The target is a carboxypeptidase regulatory-like domain-containing protein from Planctomycetota: MSFKTYPTKVTITQKGQPLADASVTLHPLDPNGRGAQGKTDASGVAVMKSFGEGGAMAEGAMPGKYKVLVSKVLVPAGATATEGSDYDAAQSASADPYASAPKPLLPPKYNSWQQTPFECEVKESGPNEFTFDIPE

The starting design is an 86-residue minibinder: NNEEEEEEFFRFINHIEYLLNLAEQNGNEKLLERLIKVAAKALEEIEKKEDENDEEAATFREQVLFYIYQVMEELKKRRKKKRKKQ

Predicted structure:
């Protein structure tokens, strides 16, 4: 099976400043569509990727309309200070995945396809470059 | 009861995201490999819900696939650095 994607970039800012290391999700409005995923760099730019059958990765996104989700998860500063702590945390998550829930850095509505204010449309003609600002 | 299950599922996915991000930034190769296995098990559970036409589960599946991809790219980069030092 094949699916056709087109280069797609999403830029995220927060109060006008680039938002680095944020996860960007394109949630398709077409129930038969495929989503796209990216992570913002230091300039707030995410280069989107799509996953097909068997987890095969393709650059870009399929044409169509999307809701745009944004999340950023805090990684505690002390996580690397304890010898073996990464292994213990990984084993705890496997046995009890709810033992330590991370705190999101953004209001939850930006990571809800029903509540996000952001949407875009990827077109074959392009360019597919979108910018969204989180004003809070 | 369905609301509780959805909240637990969201917490589970966020926890996997956290651990994969932590392993990418601060983990060693063995931790990264182990976390791929944990994420693969999560993927199997998410795919069961996707077969039941749960659109939110489809998005979660793609999010987990992307995080696995990021961890694999980090492993690839670390292995390239080892070969250059040798």
């Amino acid at each position: 099976m094949s699916f056709k994607t087109y280069p797609t970039k999403v830029t995220i800012t927060q109060k006008g400043q680039p938002l680095a290391d944020a996860s960007v999700t394109l949630h398709p409005l077409d129930p038969n569509g495929r989503g796209a995923q990216g992570k913002t760099d230091a300039s707030g730019v995410a280069v989107m990727k799509s996953f097909g059958e068997g987890g095969a990765m393709a650059e870009g996104a399929m044409p169509g309309k999307y809701k745009v989700l944004v999340s950023k998860v805090l990684v505690p500063a002390g996580a690397t200070a304890t010898e073996g702590s990464d292994y213990d945390a990984a084993q705890s998550a496997s046995a009890d995945p709810y033992a330590s829930a991370p705190k999101p850095l953004l209001p939850p509505k930006y990571n809800s396809w029903q509540q996000t204010p952001f949407e875009c449309e990827v077109k074959e003609s392009g360019p597919n470059e979108f910018t969204f600002d989180i004003p809070e | 009861n369905n609301e509780e299950e959805e909240e637990e599922f969201f917490r589970f996915i966020n926890h996997i995201e956290y651990l994969l991000n932590l392993a990418e930034q601060n983990g060693n190769e063995k931790l990264l490999e182990r976390l791929i296995k944990v994420a693969a098990k999560a993927l199997e559970e998410i795919e069961k819900k996707e077969d039941e036409n749960d659109e939110e589960a489809a998005t979660f599946r793609e999010q987990v696939l992307f995080y696995i991809y990021q961890v694999m790219e980090e492993l690839k980069k670390r292995r390239k650095k080892k070969r250059k030092k040798q």

The site includes target strands carrying Ser23, Thr25, His27, Gln37 to Lys39 and Phe51, the loops around Arg34 and Val75, and a helical stretch near Ala93. The binder meets it mainly with helices 1 and 3. All structures and binding effects here, however believable, are computed predictions rather than measurements. Each variant is built on and compared with the running best, initially the starting design, and every swap is in the binder.

Q: What follows from p.Phe12Leu with p.Glu17Leu? In helix 1, Phe12 grazes target Pro97, while Glu17 hydrogen-bonds to target Ser23 and lies against Val73.

A: The pair is strongly disfavored by the calculation, which finds no reliable binding arrangement. Leucine cannot hydrogen-bond to the serine, a plausible cost, though the swaps are not tested separately.

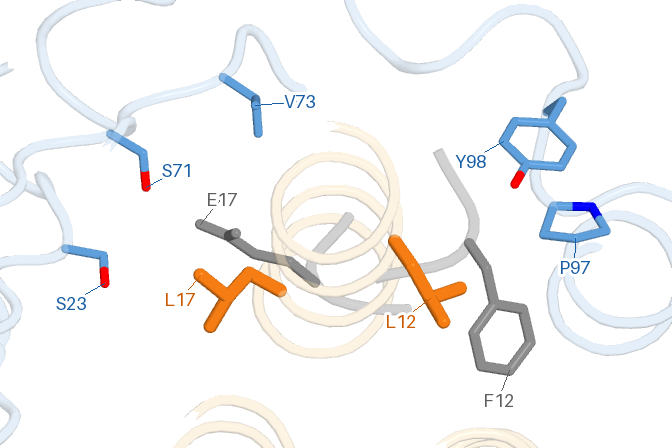
The swaps p.Glu17Leu and p.Phe12Leu near target Ser23, Val73 and Pro97, with old side chains gray, new ones orange and target residues blue. Only one of the repeated predictions is pictured each time, with dashes for its possible hydrogen bonds; the discussion ignores those that don't recur across predictions.

Q: In helix 3, Glu62 hydrogen-bonds to the backbone of target Gly35, and Gln70 brushes target Lys39. How do p.Glu62Trp and p.Gln70Trp fare?

A: The calculation strongly disfavors them and cannot place the binder with confidence. Bulky rings may crowd this surface, and tryptophan cannot accept a hydrogen bond as glutamate does.

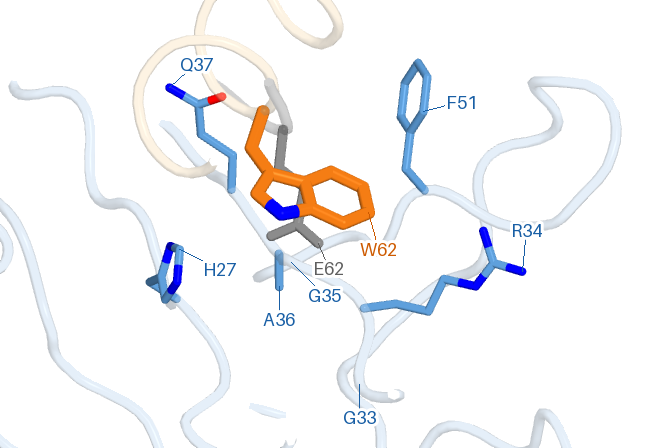
The swap p.Glu62Trp beside target Arg34, Gly35 and Phe51.

Q: What about p.Glu56Phe with p.Phe66Gln, both in helix 3? Glu56 skims target Trp113 and Gln114, and Phe66 covers target Gln37, Gly38, Lys39 and Phe51.

A: This variant is heavily disfavored, with no dependable placement. Glycine leaves room for a flat ring to lie against the strand, so losing Phe66 is the likelier cause.

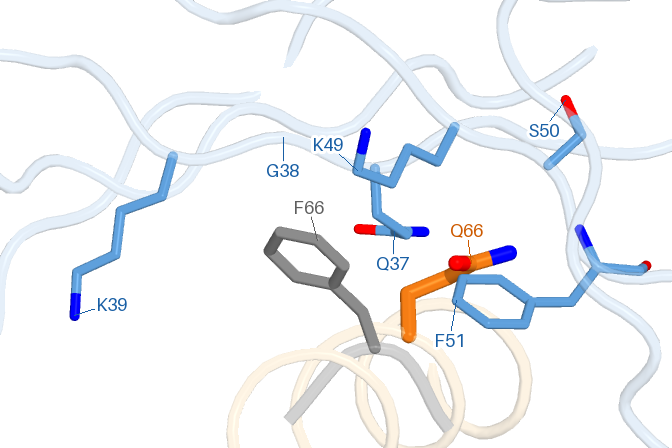
The swap p.Phe66Gln, overlaid on the earlier pose, with target Gln37 to Lys39 and Phe51.

Q: Helix 1 rests His15 against target Ala93 and Leu22 against target Ala79. What do p.His15Tyr and p.Leu22Met do?

A: The calculation is indifferent, so neither is kept. Tyr15 meets target Ala101 and Met22 meets target Val75, apparently trading one small nonpolar contact for another.

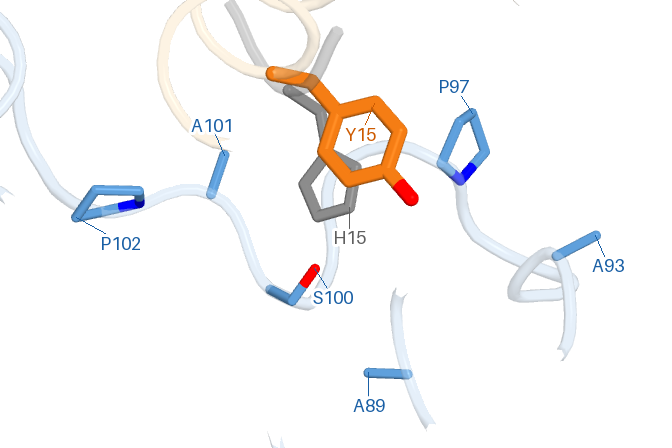
The swap p.His15Tyr among target Ala93, Ala101 and Pro102.

Q: Asn26 in helix 1 touches target Thr80, and Gln63 in helix 3 hydrogen-bonds to target Thr25. How are p.Asn26Thr and p.Gln63Leu received?

A: They are sharply disfavored, and the complex becomes uncertain. Leucine may leave the target's hydroxyl without a partner, although threonine, a poor helix former, could also contribute.

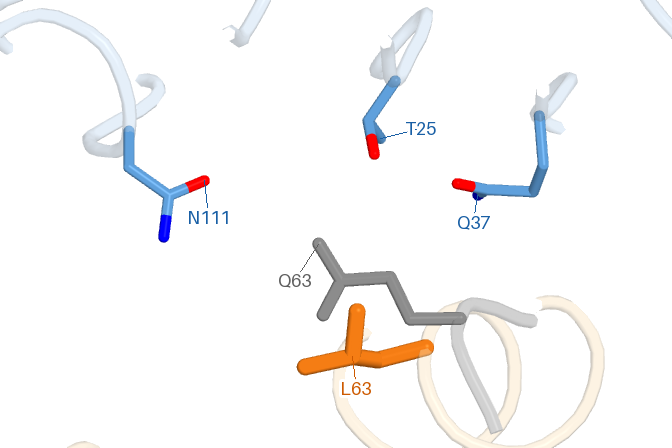
The swap p.Gln63Leu, overlaid on the earlier pose, near target Thr25 and Gln37.

Q: What happens when p.Leu19Glu accompanies p.Phe66Gln? Leu19 in helix 1 sits against target Ala89 and Ala93, and Phe66 covers the strand around target Gly38.

A: The calculation strongly disfavors the combination and offers no trustworthy pose. A charge facing alanines is probably costly, but removing the ring might suffice alone.

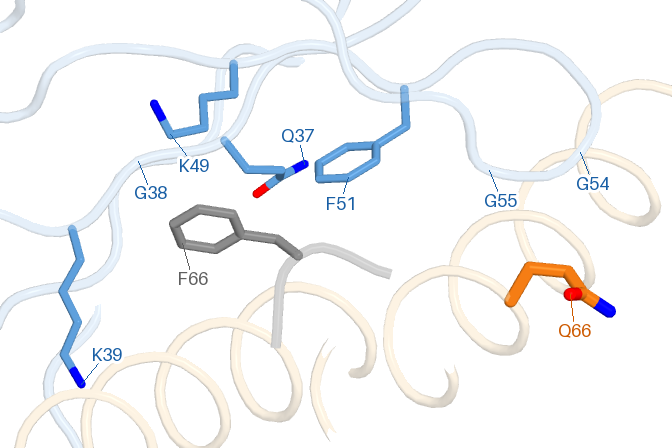
The swap p.Phe66Gln, overlaid on the earlier pose, beside target Gly38, Lys39 and Phe51.

Q: His15 contacts target Ala93, while Glu47 in helix 2 has no lasting target contact. Where do p.His15Arg and p.Glu47Arg lead?

A: The variant is neither favored nor disfavored, and the running best stays. Arg15 hydrogen-bonds to the backbone of target Asp86, while Arg47 finds no steady partner. Position 15 seems to accommodate quite different side chains.

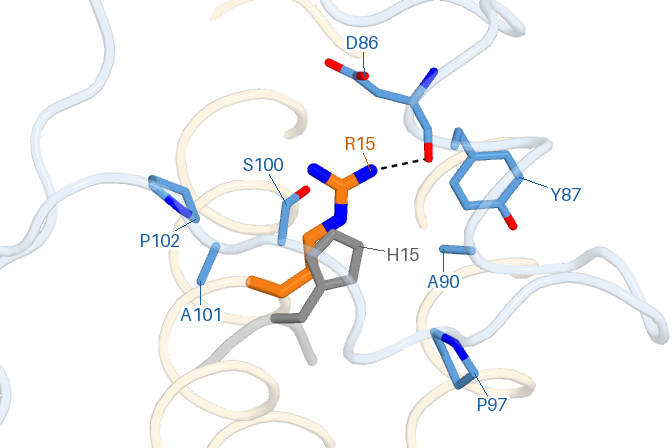
The swap p.His15Arg near target Asp86, Tyr87 and Ala90.

Q: Loop residue Asn28 makes no regular target contact, whereas Phe66 lies across target Gln37 to Lys39 and Phe51. What comes of p.Asn28Glu with p.Phe66His?

A: The pair is heavily disfavored, leaving the binder's position unresolved. Histidine is flat but smaller and more polar, which suggests that a ring alone is not enough.

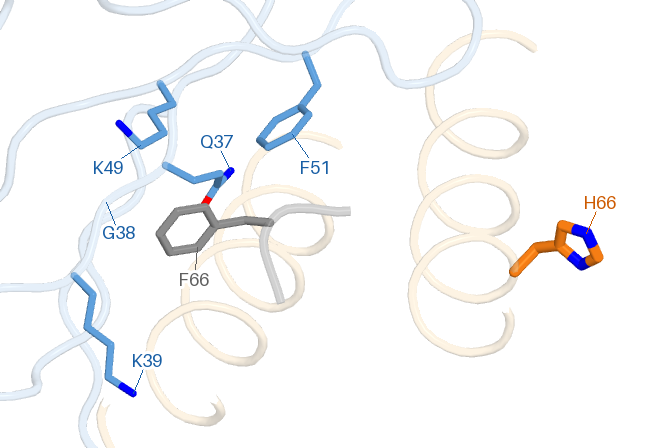
The swap p.Phe66His, overlaid on the earlier pose, with target Gln37, Gly38 and Phe51.

Q: Glu8 in helix 1 grazes target Tyr98, and Glu55 in helix 3 skims target His27, Pro31 and Trp113. What is the effect of p.Glu8Tyr and p.Glu55Leu?

A: This variant is favored by the calculation and becomes the running best, carrying both swaps forward. Leu55 settles against target Pro31, while Tyr8 has no steady contact. Elsewhere, binder Leu22 gains target Thr80 and Ala81. Leucine plausibly suits the proline ring better than a charge does, though neither swap is isolated.

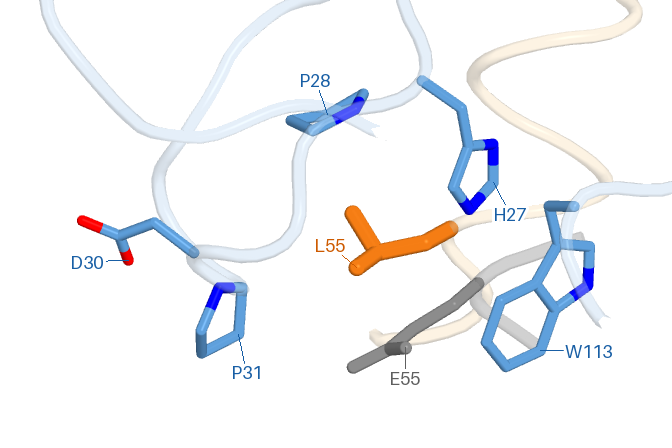
The swap p.Glu55Leu among target His27, Pro31 and Trp113.

Q: With Leu55 against target Pro31 and Glu62 bonded to the target Gly35 backbone, how do p.Leu55Phe and p.Glu62Arg compare?

A: They are strongly disfavored, and no convincing complex emerges. Arg62 would bring positive charge near target Arg34 and give up a hydrogen-bond acceptor. Phenylalanine may also fit poorly.

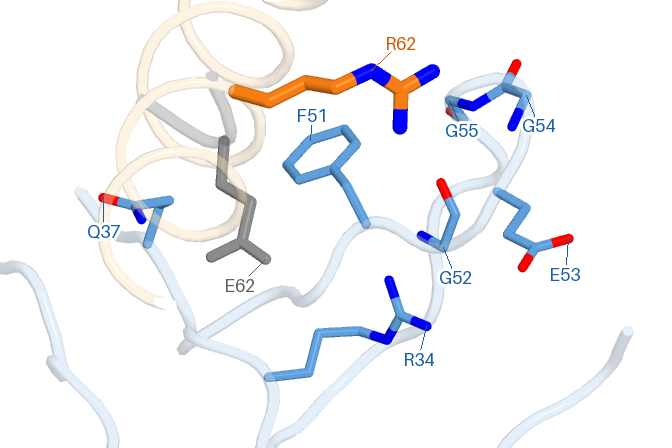
The swap p.Glu62Arg, overlaid on the earlier pose, near target Arg34 and Phe51.

Q: What results from p.Leu55Ile and p.Phe66Ile, where the old residues touch target Pro31 and the patch around target Gly38, respectively?

A: The calculation disfavors this variant by a wide margin, without settling on a pose. Isoleucine stays nonpolar, but it branches near the backbone and lacks a flat face, so shape probably matters too.

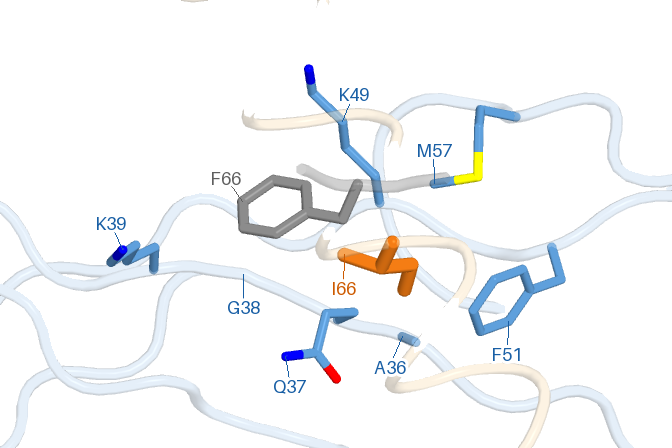
The swap p.Phe66Ile beside target Gln37, Gly38, Lys39 and Phe51.

Q: In helix 1, Phe10 leans on target Asn111 and Ser112, and Phe12 now lacks a steady contact. What do p.Phe10Gln and p.Phe12Leu change?

A: The calculation shows no real preference, and both are dropped. Gln10 hydrogen-bonds to target Asn111, and Leu12 reaches target Tyr98. Since Leu12 is tolerated here, p.Glu17Leu looks the likelier cause of the first variant's result.

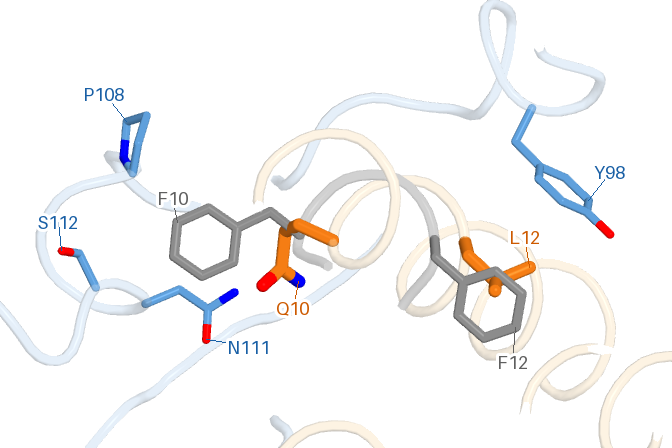
The swaps p.Phe10Gln and p.Phe12Leu with target Tyr98, Asn111 and Ser112.

Q: Glu6 in helix 1 hydrogen-bonds to target Ser112 and the Trp113 backbone, while Val38 in helix 2 touches target Tyr87 and Gln91. What about p.Glu6Tyr with p.Val38His?

A: The outcome is level, so the running best stands. Tyr6 holds no steady contact and His38 only brushes target Gln91, suggesting that the lost contacts contribute little.

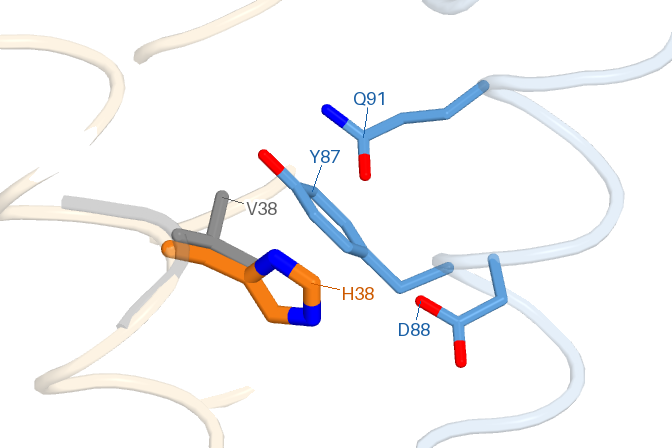
The swap p.Val38His near target Tyr87, Asp88 and Gln91.

Q: Phe12 has no regular partner, and Leu55 rests on target Pro31. How do p.Phe12Ile and p.Leu55Met fare?

A: The pair is disfavored by the calculation. Ile12 meets target Tyr98, Met55 moves to target Trp113, and the binder shifts. Hydrogen bonds from binder Glu17 to target Ser23 and binder Glu56 to target Trp113 disappear, perhaps outweighing the new packing.

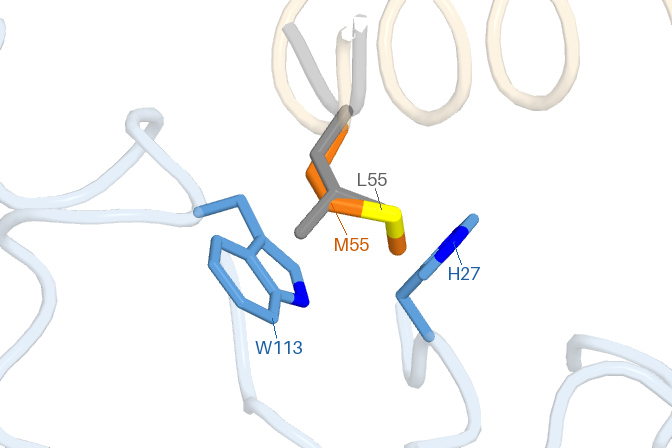
The swap p.Leu55Met near target His27 and Trp113, with the old binder laid onto the new pose.

Q: In helix 1, Glu17 hydrogen-bonds to target Ser23, and Gln25 touches target Val75. What follows from p.Glu17Gln and p.Gln25Arg?

A: The calculation rates the variant about equal, and it is set aside. Gln17 hydrogen-bonds to target Ser71 instead, and Arg25 bonds to the backbone of target Val75 and Pro76. Position 17 seems to need polarity more than charge.

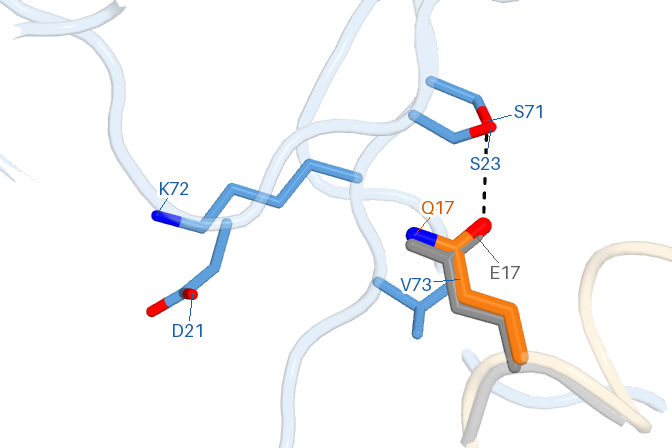
The swap p.Glu17Gln among target Ser23, Ser71 and Val73.

Q: Arg11 in helix 1 skims target Asp96, Tyr98, Ala99 and Ala101, while Phe66 covers the patch around target Gly38. What happens with p.Arg11Lys and p.Phe66Gln?

A: They are strongly disfavored, with no credible placement. The lysine swap is conservative and at a marginal contact, so suspicion falls again on the missing phenylalanine.

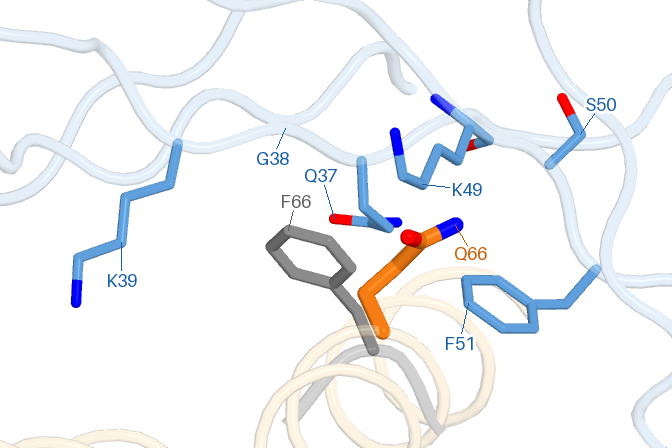
The swap p.Phe66Gln, overlaid on the earlier pose, near target Gln37, Lys39 and Phe51.

Q: In helix 3, Ala58 has no steady target contact, and Tyr67 hydrogen-bonds to target Ser23. What do p.Ala58Arg and p.Tyr67Phe do?

A: This variant is strongly favored by the calculation and becomes the running best, with both swaps kept. Arg58 hydrogen-bonds to the backbone of target Pro31 and Gly33 and lies against target Arg34 despite their like charges. Phe67 makes no lasting contact, while binder Arg61 gains bonds to the backbone of target Gly52 and Glu53. Arginine's reach toward loop carbonyls probably explains the gain, though Phe67 may share the credit.

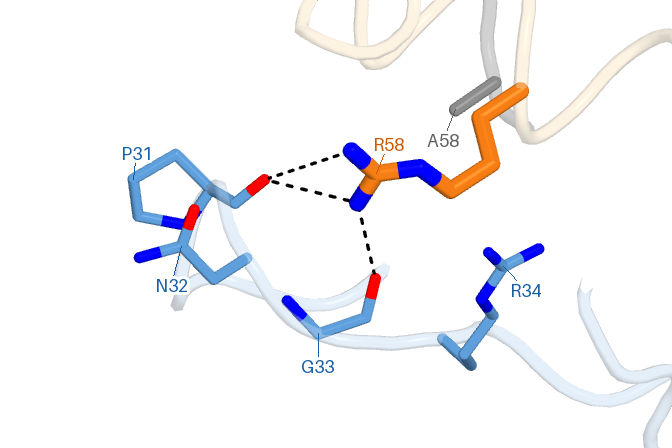
The swap p.Ala58Arg beside target Pro31, Asn32, Gly33 and Arg34.

Q: Asn21 in helix 1 hydrogen-bonds to the target Val73 backbone and touches Val75, while Lys41 in helix 2 has no steady partner. How do p.Asn21Leu and p.Lys41Arg compare?

A: The calculation favors neither version, so the swaps are not adopted. Leu21 keeps the contact with target Val75, perhaps offsetting the lost bond through nonpolar packing, and Arg41 stays unengaged.

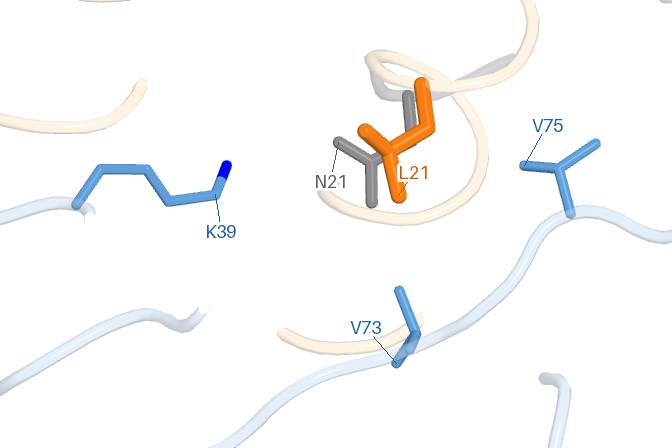
The swap p.Asn21Leu near target Lys39, Val73 and Val75.

The overall best carries p.Glu8Tyr, p.Glu55Leu, p.Ala58Arg and p.Tyr67Phe. It is strongly favored over the start, with a confidently predicted interface: NNEEEEEYFFRFINHIEYLLNLAEQNGNEKLLERLIKVAAKALEEIEKKEDENDLEARTFREQVLFFIYQVMEELKKRRKKKRKKQ

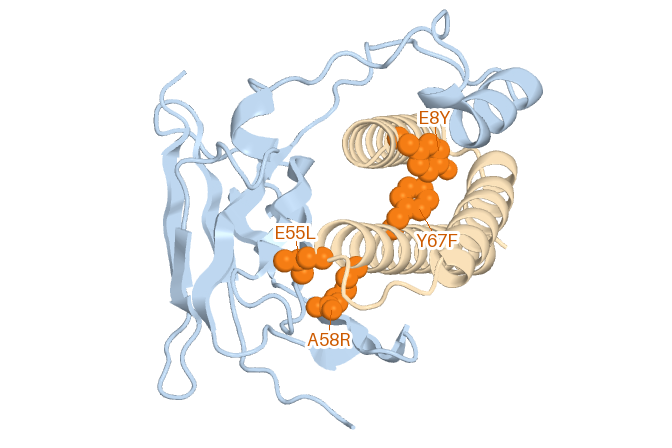
The final complex, with the target pale blue, the binder pale orange and side chains that differ from the start as orange spheres.

The predictions favor a binder anchored through helix 3. They favor phenylalanine at 66 over target Gly38 and Phe51, leucine at 55 near target His27 and Pro28, and arginines at 58 and 61 reaching loop backbone. Glu62 bonds to target Gly35 and forms a salt bridge with target Arg34, while Gln63 bonds to target Thr25. On helix 1, they favor a polar residue at 17 facing the target's serines, and retain Tyr18 and Leu22 against the target's loop from Val73 to Ala81. Positions 6, 10, 15, 21 and 38 appear more forgiving.

The predictions argue against replacing Phe66, putting tryptophan or arginine at 62, or putting leucine at 17 or 63, although each warning rests on paired swaps.